# Reading a nanobody interface, swap by swap

The target is the UPF0178 protein D0463_13880, from Bacillaceae: MQKDVEFKQSTNRPKIYVDADACPVKDETLQCAKVHEVSVCFVASYKNMMNEHEGNWVYVDADKEAADLYIANAVSQGDVVITADIGLAGTLIGKRVYVISPRGKEYTEDNINTLLDIRYQSARLRRQGKHTKGPKAFTKQDRMNFINNLSKILSNHAGKSNSISN

The starting binder is a nanobody (VHH): DVQLVESGGGLVQPGGSLRLSCAASHFTLGNYQSGWFRQAPGKEREFIGAIDSWNGHTFYAVSEKGRFTISRDNSKNTLYLQMNSLRPEDTAVYYCAANRTDLKSGKQKIYWGQGTLVTVSS

Computed backbone of the complex, before any changes:
Amino acid sequence: MQKDVEFKQSTNRPKIYVDADACPVKDETLQCAKVHEVSVCFVASYKNMMNEHEGNWVYVDADKEAADLYIANAVSQGDVVITADIGLAGTLIGKRVYVISPRGKEYTEDNINTLLDIRYQSARLRRQGKHTKGPKAFTKQDRMNFINNLSKILSNHAGKSNSISN
Amino acid sequence: DVQLVESGGGLVQPGGSLRLSCAASHFTLGNYQSGWFRQAPGKEREFIGAIDSWNGHTFYAVSEKGRFTISRDNSKNTLYLQMNSLRPEDTAVYYCAANRTDLKSGKQKIYWGQGTLVTVSS
């Protein structure tokens, strides 16, 4: 009888969590993770379930809050989260995890409040019928920026739990 | 070989209840996310809900919350679907599935049972 293999989060190495339903850089994430020998968990709604996936996938309710809650409960200090959701990023910053957008922007304590305020002001203007410019189309340069910046995070912080000033 | 076998389907009157079982062989069901789907004649297969491997939390399709309950008995390596207040539109073949890593390919794959028919009719 073949022994059943359980996929578990590494307690001693950073893991990458991906908010996968709106993530255009899944393949890039897998490639960076393979190079740096870190685990990846893609979190997706059941509506996007596929028969076969590369990587480790977890399916949750279609409610956006279900994926956010799963990721927030699963992360440990030093983990990396890939999301376009500034609200989720704001929740995670206090947990000492790295949060990077699909375009390669790292969310930090230094920038998160400004980004949340911009999102709030844009939403308020849209409710008043005043339109703000929406996000630009996702480009090849965005993919390159993402690859470069994720690789920097993984390279510089692969052993960060042993050397973290904080 | 990895197997999932559903049972418990049958004919039931509207308003009735059924409990479906899905017995897993040759792998430990509780190590993976698993769940239930159904397919009515002429329709696409639709998700009912799932149970998480780690903490046993359940997730349901929004349309199915309140009437269906998913549970897992790890000692029997069996997944359950309790269906209450059944309606004729619940008539379908019900499938269980598990999101398991295939050791040969190293990829995560969805493994399916053969299905069990539920007919809700007066």

The site centers on target residues 46 to 60, where a loop runs into a strand. The nanobody's CDR3 loop lies along target M49, N51, E52, H53, N56 and W57, with CDR1, CDR2 and framework residues adding contacts around it.

Every structure and outcome here comes from a structure prediction, and no binding was measured. Numbering is sequential along each chain, with no antibody scheme, and residues belong to the binder unless marked as the target's. Each design is compared with the baseline, the best design so far.

## 1. What do Q108P and I110V do together?

Both swaps are in CDR3. Q108 rests against target N56 and hydrogen-bonds to the backbone of target H53 and W57. I110 touches target M49 and N51, pairing backbones with the latter.

Prediction: The design ranks worse, and the start remains the baseline. The binder cannot be placed reliably. Proline lacks a backbone NH, which could disturb the pairing, but either swap may be responsible.

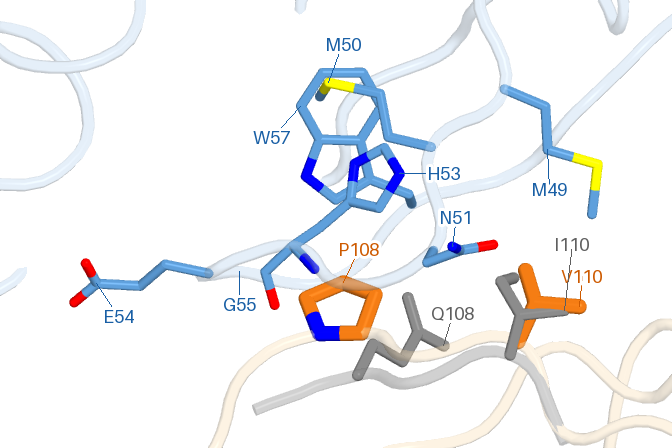
Q108P and I110V laid onto the earlier pose, with old side chains in gray, new ones in orange, and target residues including M49, N51, H53 and W57 in blue. Only one of the repeated predictions is pictured each time, with dashes for its possible hydrogen bonds; the text counts only contacts that most of the models share.

## 2. How do K107T and Q108F fare?

K107, in CDR3, lies against target E52 and H53. It becomes threonine, while Q108 trades its amide for a ring.

Prediction: The calculation disfavors the pair, and the new contacts are uncertain. Losing a positive charge near target E52 could matter, as could losing the amide.

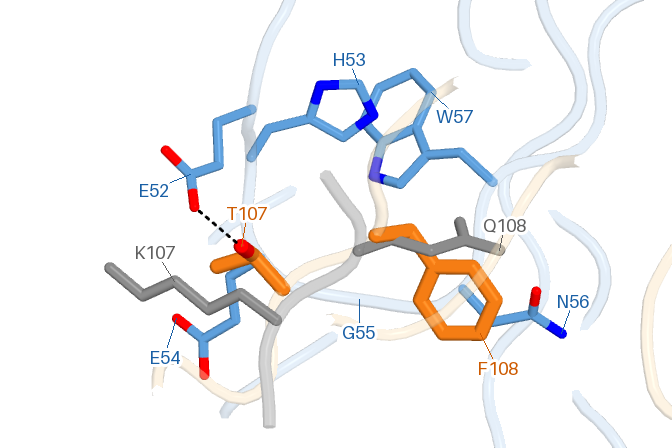
K107T and Q108F beside target residues E52 through W57.

## 3. What about Q108L alone?

Leucine is close in size to the glutamine beside target N56 and W57, but its side chain cannot hydrogen-bond.

Prediction: This design ranks worse and has no dependable pose. With size roughly preserved, the result suggests that polarity matters here.

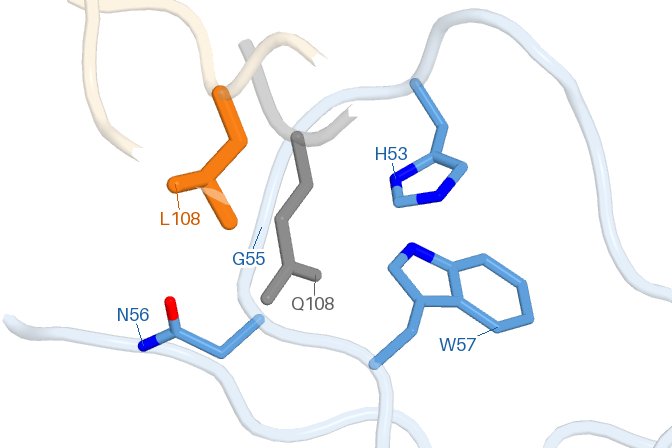
Q108L with target H53, G55, N56 and W57.

## 4. What follows from Q33M and I110L?

Q33, in CDR1, hydrogen-bonds to the backbone of target Y59. Methionine removes its amide, while I110L moves the branch point of the side chain against target M49.

Prediction: The modelled interface deteriorates, leaving the binder's position unclear. A lost hydrogen bond and a poorer hydrophobic fit are both plausible, and this design cannot separate them.

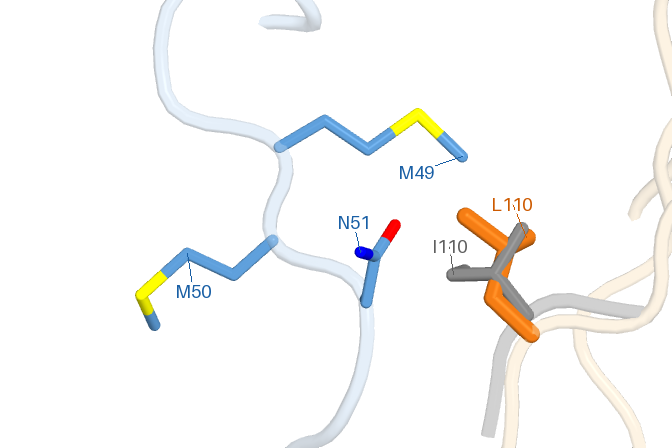
I110L laid onto the earlier pose, near target M49, M50 and N51.

## 5. How do L103N and Q108W compare?

L103, in CDR3, only grazes target V5. It turns polar, while Q108, beside target N56, becomes tryptophan.

Prediction: The pair ranks worse. No trustworthy pose emerges, so although a bulky ring may suit position 108 poorly, L103N could share the blame.

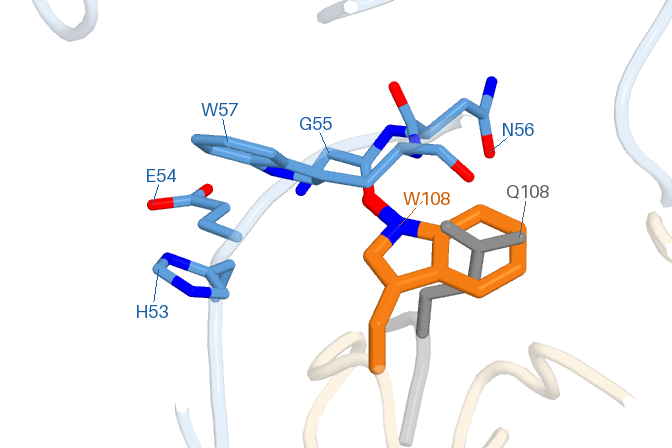
Q108W alongside target residues H53 through W57.

## 6. What does Q108Y do?

Tyrosine replaces the glutamine near target H53, N56 and W57 with a ring that carries a polar hydroxyl.

Prediction: The swap is disfavored by the calculation, and the start is still the baseline. The contacts are unresolved, but a hydroxyl on a large, rigid ring seems a poor substitute for an amide.

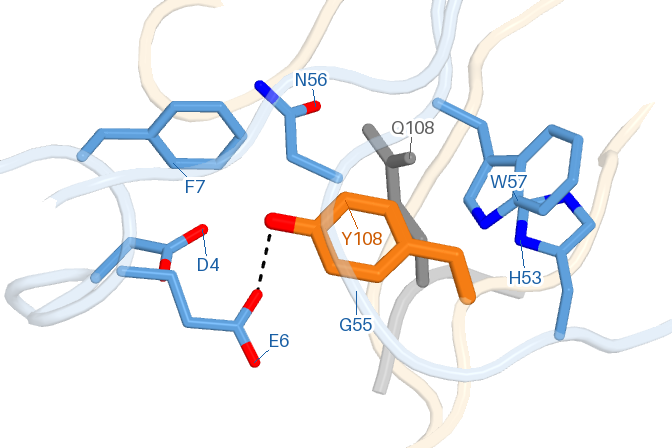
Q108Y with target residues including D4, F7, H53 and W57.

## 7. What happens with L103V and K109Y?

Valine shortens the side chain that brushes target V5. Further along CDR3, tyrosine replaces a lysine resting on target E52.

Prediction: The modelled interface improves, and both swaps enter the baseline. V103 has no consistent target contact, while Y109 lies against target E52. The ring may offer a broader, firmer packing surface than lysine.

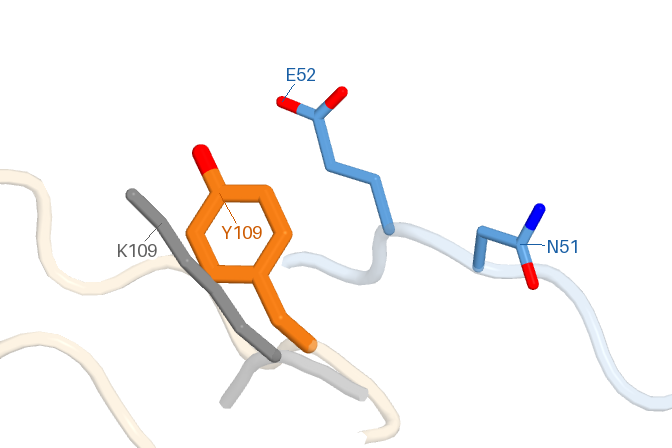
K109Y next to target N51 and E52.

## 8. What if Y109K restores the lysine?

This design removes the ring from beside target E52 and leaves V103 in place.

Prediction: The reversal ranks worse, and the pose becomes uncertain. Because only position 109 changes, this supports a contribution from tyrosine itself. Y109 stays.

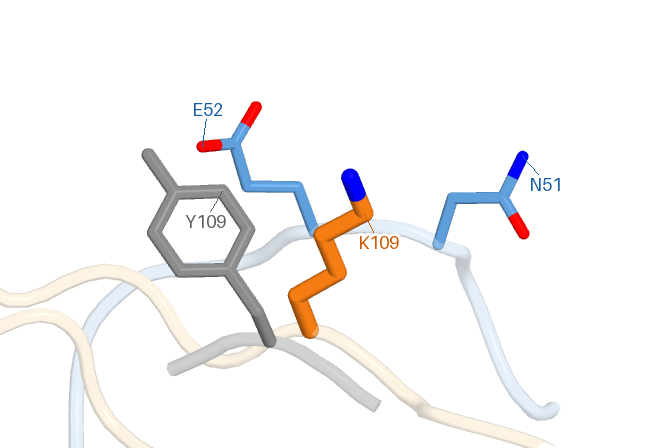
Y109K next to target N51 and E52.

## 9. How does D52T fare?

D52, in CDR2, touches target Y70 and hydrogen-bonds to it. Threonine is also polar, but neutral and branched near the backbone.

Prediction: The design ranks far worse, with no reliable placement. Aspartate's carboxylate is a good acceptor for a tyrosine hydroxyl, and threonine probably cannot reproduce that geometry.

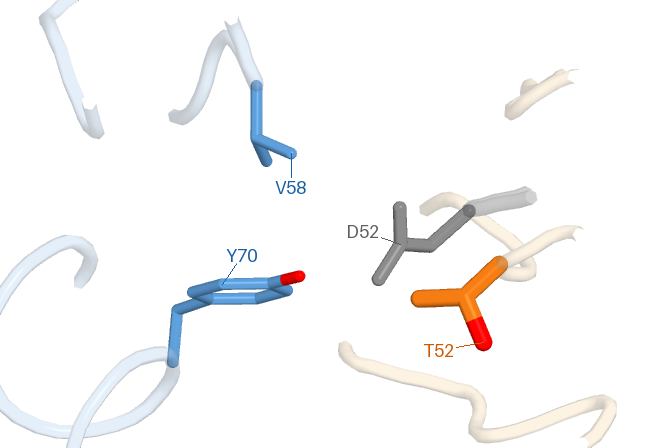
D52T with target V58 and Y70.

## 10. What does N55E change?

N55, in CDR2, makes only glancing contact with target A74. Glutamate adds length and a negative charge.

Prediction: The calculation favors N55E, which joins the baseline. E55 meets target K15 in a salt bridge, a likely source of the gain. The binder also shifts: D52 and F59 reach target V58, while F37 leaves target M49 and E44 loses its salt bridge to target K47.

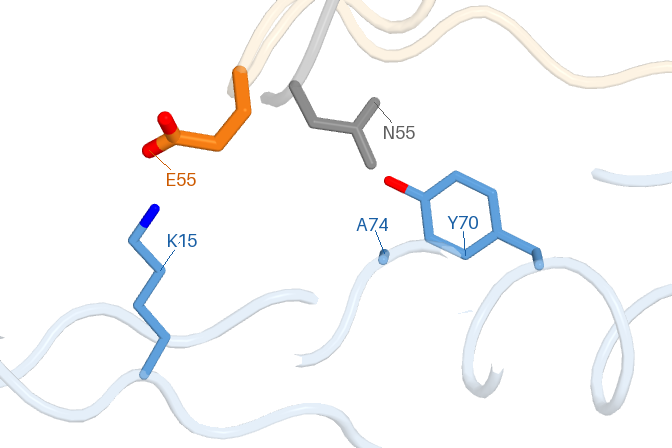
N55E with target K15, Y70 and A74.

## 11. What about I110Y?

In the current pose, I110 sits against target Y46 and M49. Tyrosine puts a larger, flatter group there.

Prediction: The modelled interface deteriorates, so I110 stays. Y110 keeps target M49 but loses target Y46, suggesting that shape counts for more than bulk on this patch.

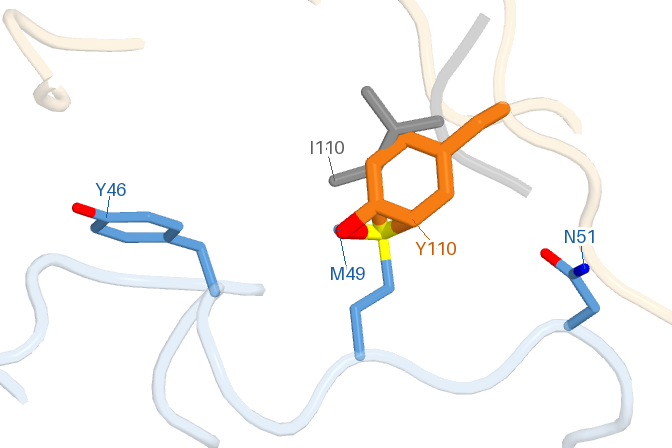
I110Y near target Y46, M49 and N51, with the old binder laid onto the new pose.

## 12. What happens with Q108N?

Q108 now contacts target M49 and Y59. Asparagine carries the same amide on a side chain one carbon shorter.

Prediction: The design ranks better and becomes the baseline. N108 pairs its backbone with target E52 and H53 and nestles against target H53 and W57. The pose moves, bringing framework F47 onto target Y46 and V60. A shorter amide may let CDR3 settle closer to the target loop.

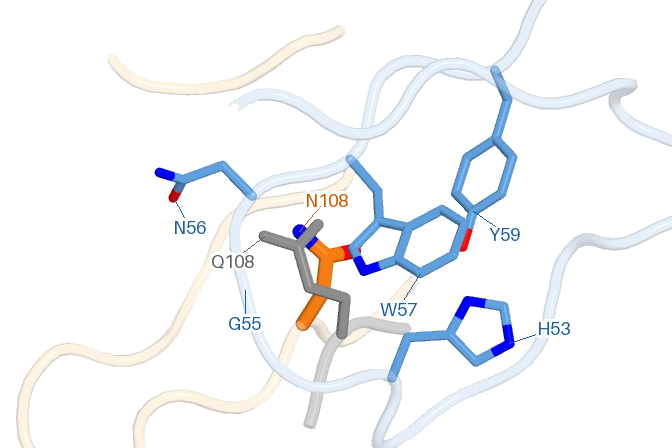
Q108N near target H53, N56, W57 and Y59, with the old binder laid onto the new pose.

## 13. What does F59Y do?

F59, in CDR2, lies across target V58, V60 and Y70. The swap adds a hydroxyl to its ring.

Prediction: F59Y is disfavored by the calculation. The new tyrosine hydrogen-bonds to the backbone of target Y59 and keeps target V60 and Y70, but loses target V58. The bond may not repay the cost of putting a polar group on a hydrophobic surface.

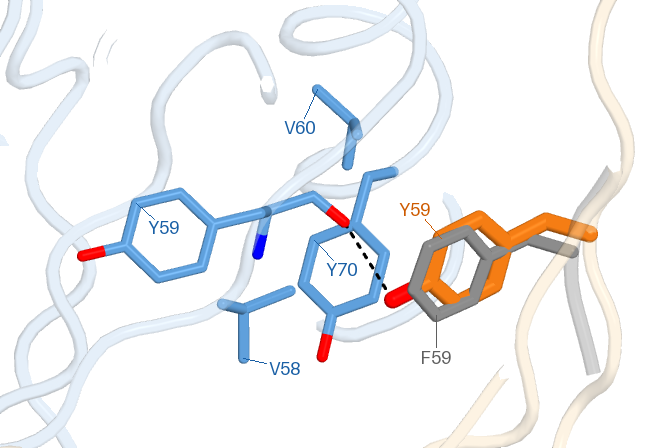
Binder swap F59Y with target V58, Y59, V60 and Y70.

## 14. How does G106N compare?

G106, in CDR3, forms a backbone hydrogen bond with target G55. Asparagine gives this position a side chain.

Prediction: The modelled interface deteriorates sharply. N106 keeps the bond and adds contact with target E54, so the local contacts do not explain the drop. Glycine may allow a loop shape that asparagine strains.

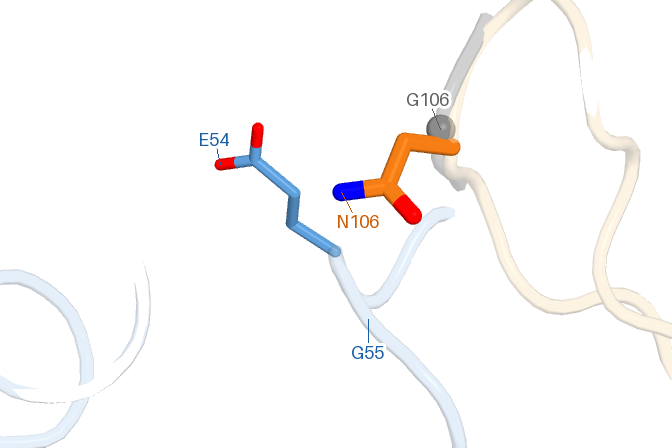
G106N beside target E54 and G55.

## 15. What about I110V alone?

I110 now touches target M49 and M50 and has a backbone hydrogen bond to target N51. Valine keeps the branching with one carbon fewer.

Prediction: The calculation strongly disfavors this swap. V110 holds only target M49, and the binder shifts, separating Q33 from target V58 and F47 from target V60 while making other contacts through CDR2. Isoleucine's exact shape may help set the whole pose.

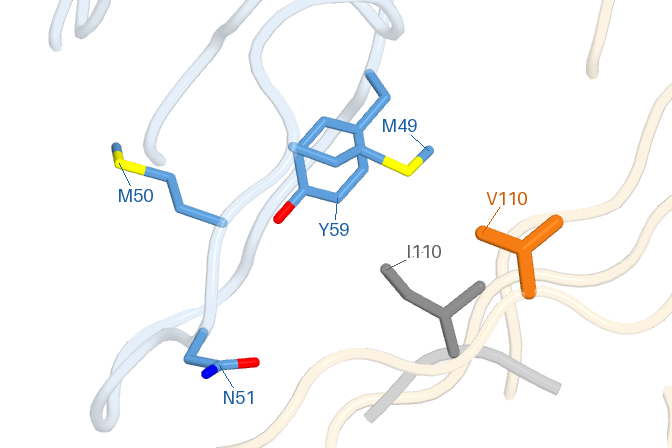
I110V with target M49, M50, N51 and Y59.

## 16. What follows from D52G?

D52 still hydrogen-bonds to target Y70. Glycine removes the side chain entirely.

Prediction: The design ranks worse. G52 makes no lasting target contact, and F59 loses target V58. Together with D52T, this suggests that the carboxylate helps hold CDR2 in position.

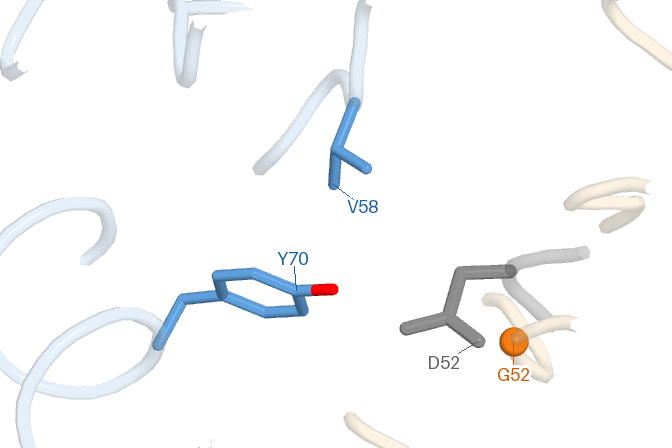
D52G with target V58 and Y70.

## 17. What does Y109R change?

Y109 rests on target N51 and E52. Arginine brings a positive charge next to that glutamate.

Prediction: The modelled interface deteriorates, and the baseline stands. R109 forms a salt bridge with target E52 but loses target N51. The pose also shifts, taking D52 and F59 away from target Y70. As with lysine, a complementary charge seems to be worth less here than the ring's packing.

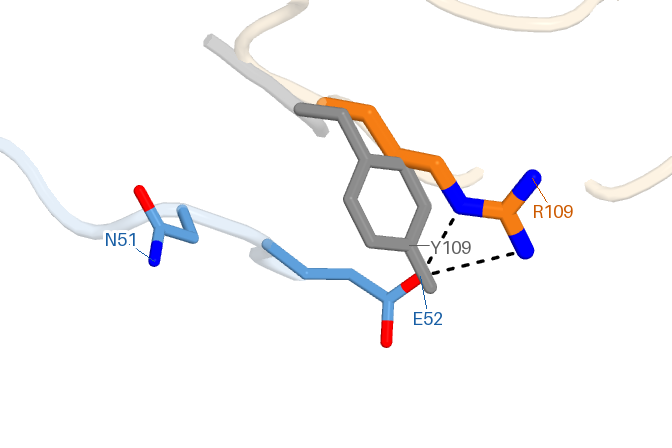
Y109R next to target N51 and E52.

## The resulting nanobody

The best overall is design 12, which carries N55E, L103V, Q108N and K109Y: DVQLVESGGGLVQPGGSLRLSCAASHFTLGNYQSGWFRQAPGKEREFIGAIDSWEGHTFYAVSEKGRFTISRDNSKNTLYLQMNSLRPEDTAVYYCAANRTDVKSGKNYIYWGQGTLVTVSS

It ranks far better than the start, though its interface is predicted with only moderate confidence.

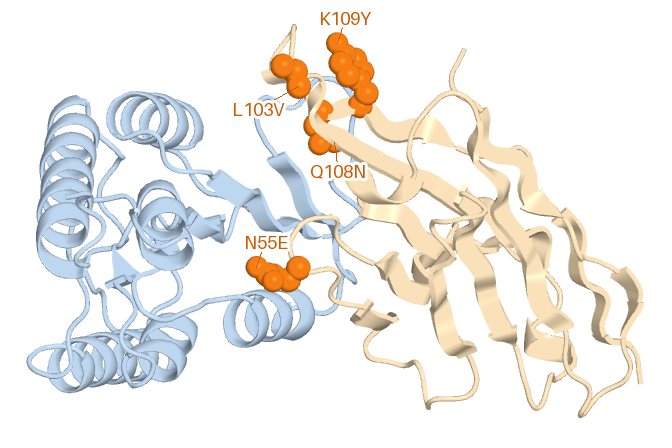
The final complex, with the target in pale blue, the binder in pale orange and the side chains that differ from the start as orange spheres.

## What this target wants from a binder

The predictions favor a CDR3 that follows the target's backbone from N51 to G55. That means glycine at 106, a short amide at 108, tyrosine at 109 and isoleucine at 110, against target M49 and M50. K107 adds a salt bridge to target E52. The calculation disfavors leucine and tyrosine at 108, positive charges at 109, and both valine and tyrosine at 110.

In CDR2, the predictions favor aspartate at 52 to hydrogen-bond with target Y70, and phenylalanine at 59 to cover target V58 and V60. Glutamate is preferred to asparagine at 55, although its salt bridge to target K15 is not among the final contacts.

Other modelled contacts surround these positions, though none is tested alone. Q33 bonds to the backbone of target Y59, W54 lies against target K15 and S39 through C41, and the framework aromatics F37, F47 and W112 together cover target Y46, M49 and V60.

Above all, the predictions argue against trading a close fit for an extra polar contact. F59Y gains a hydrogen bond and Y109R a salt bridge, yet both lose packing and rank worse.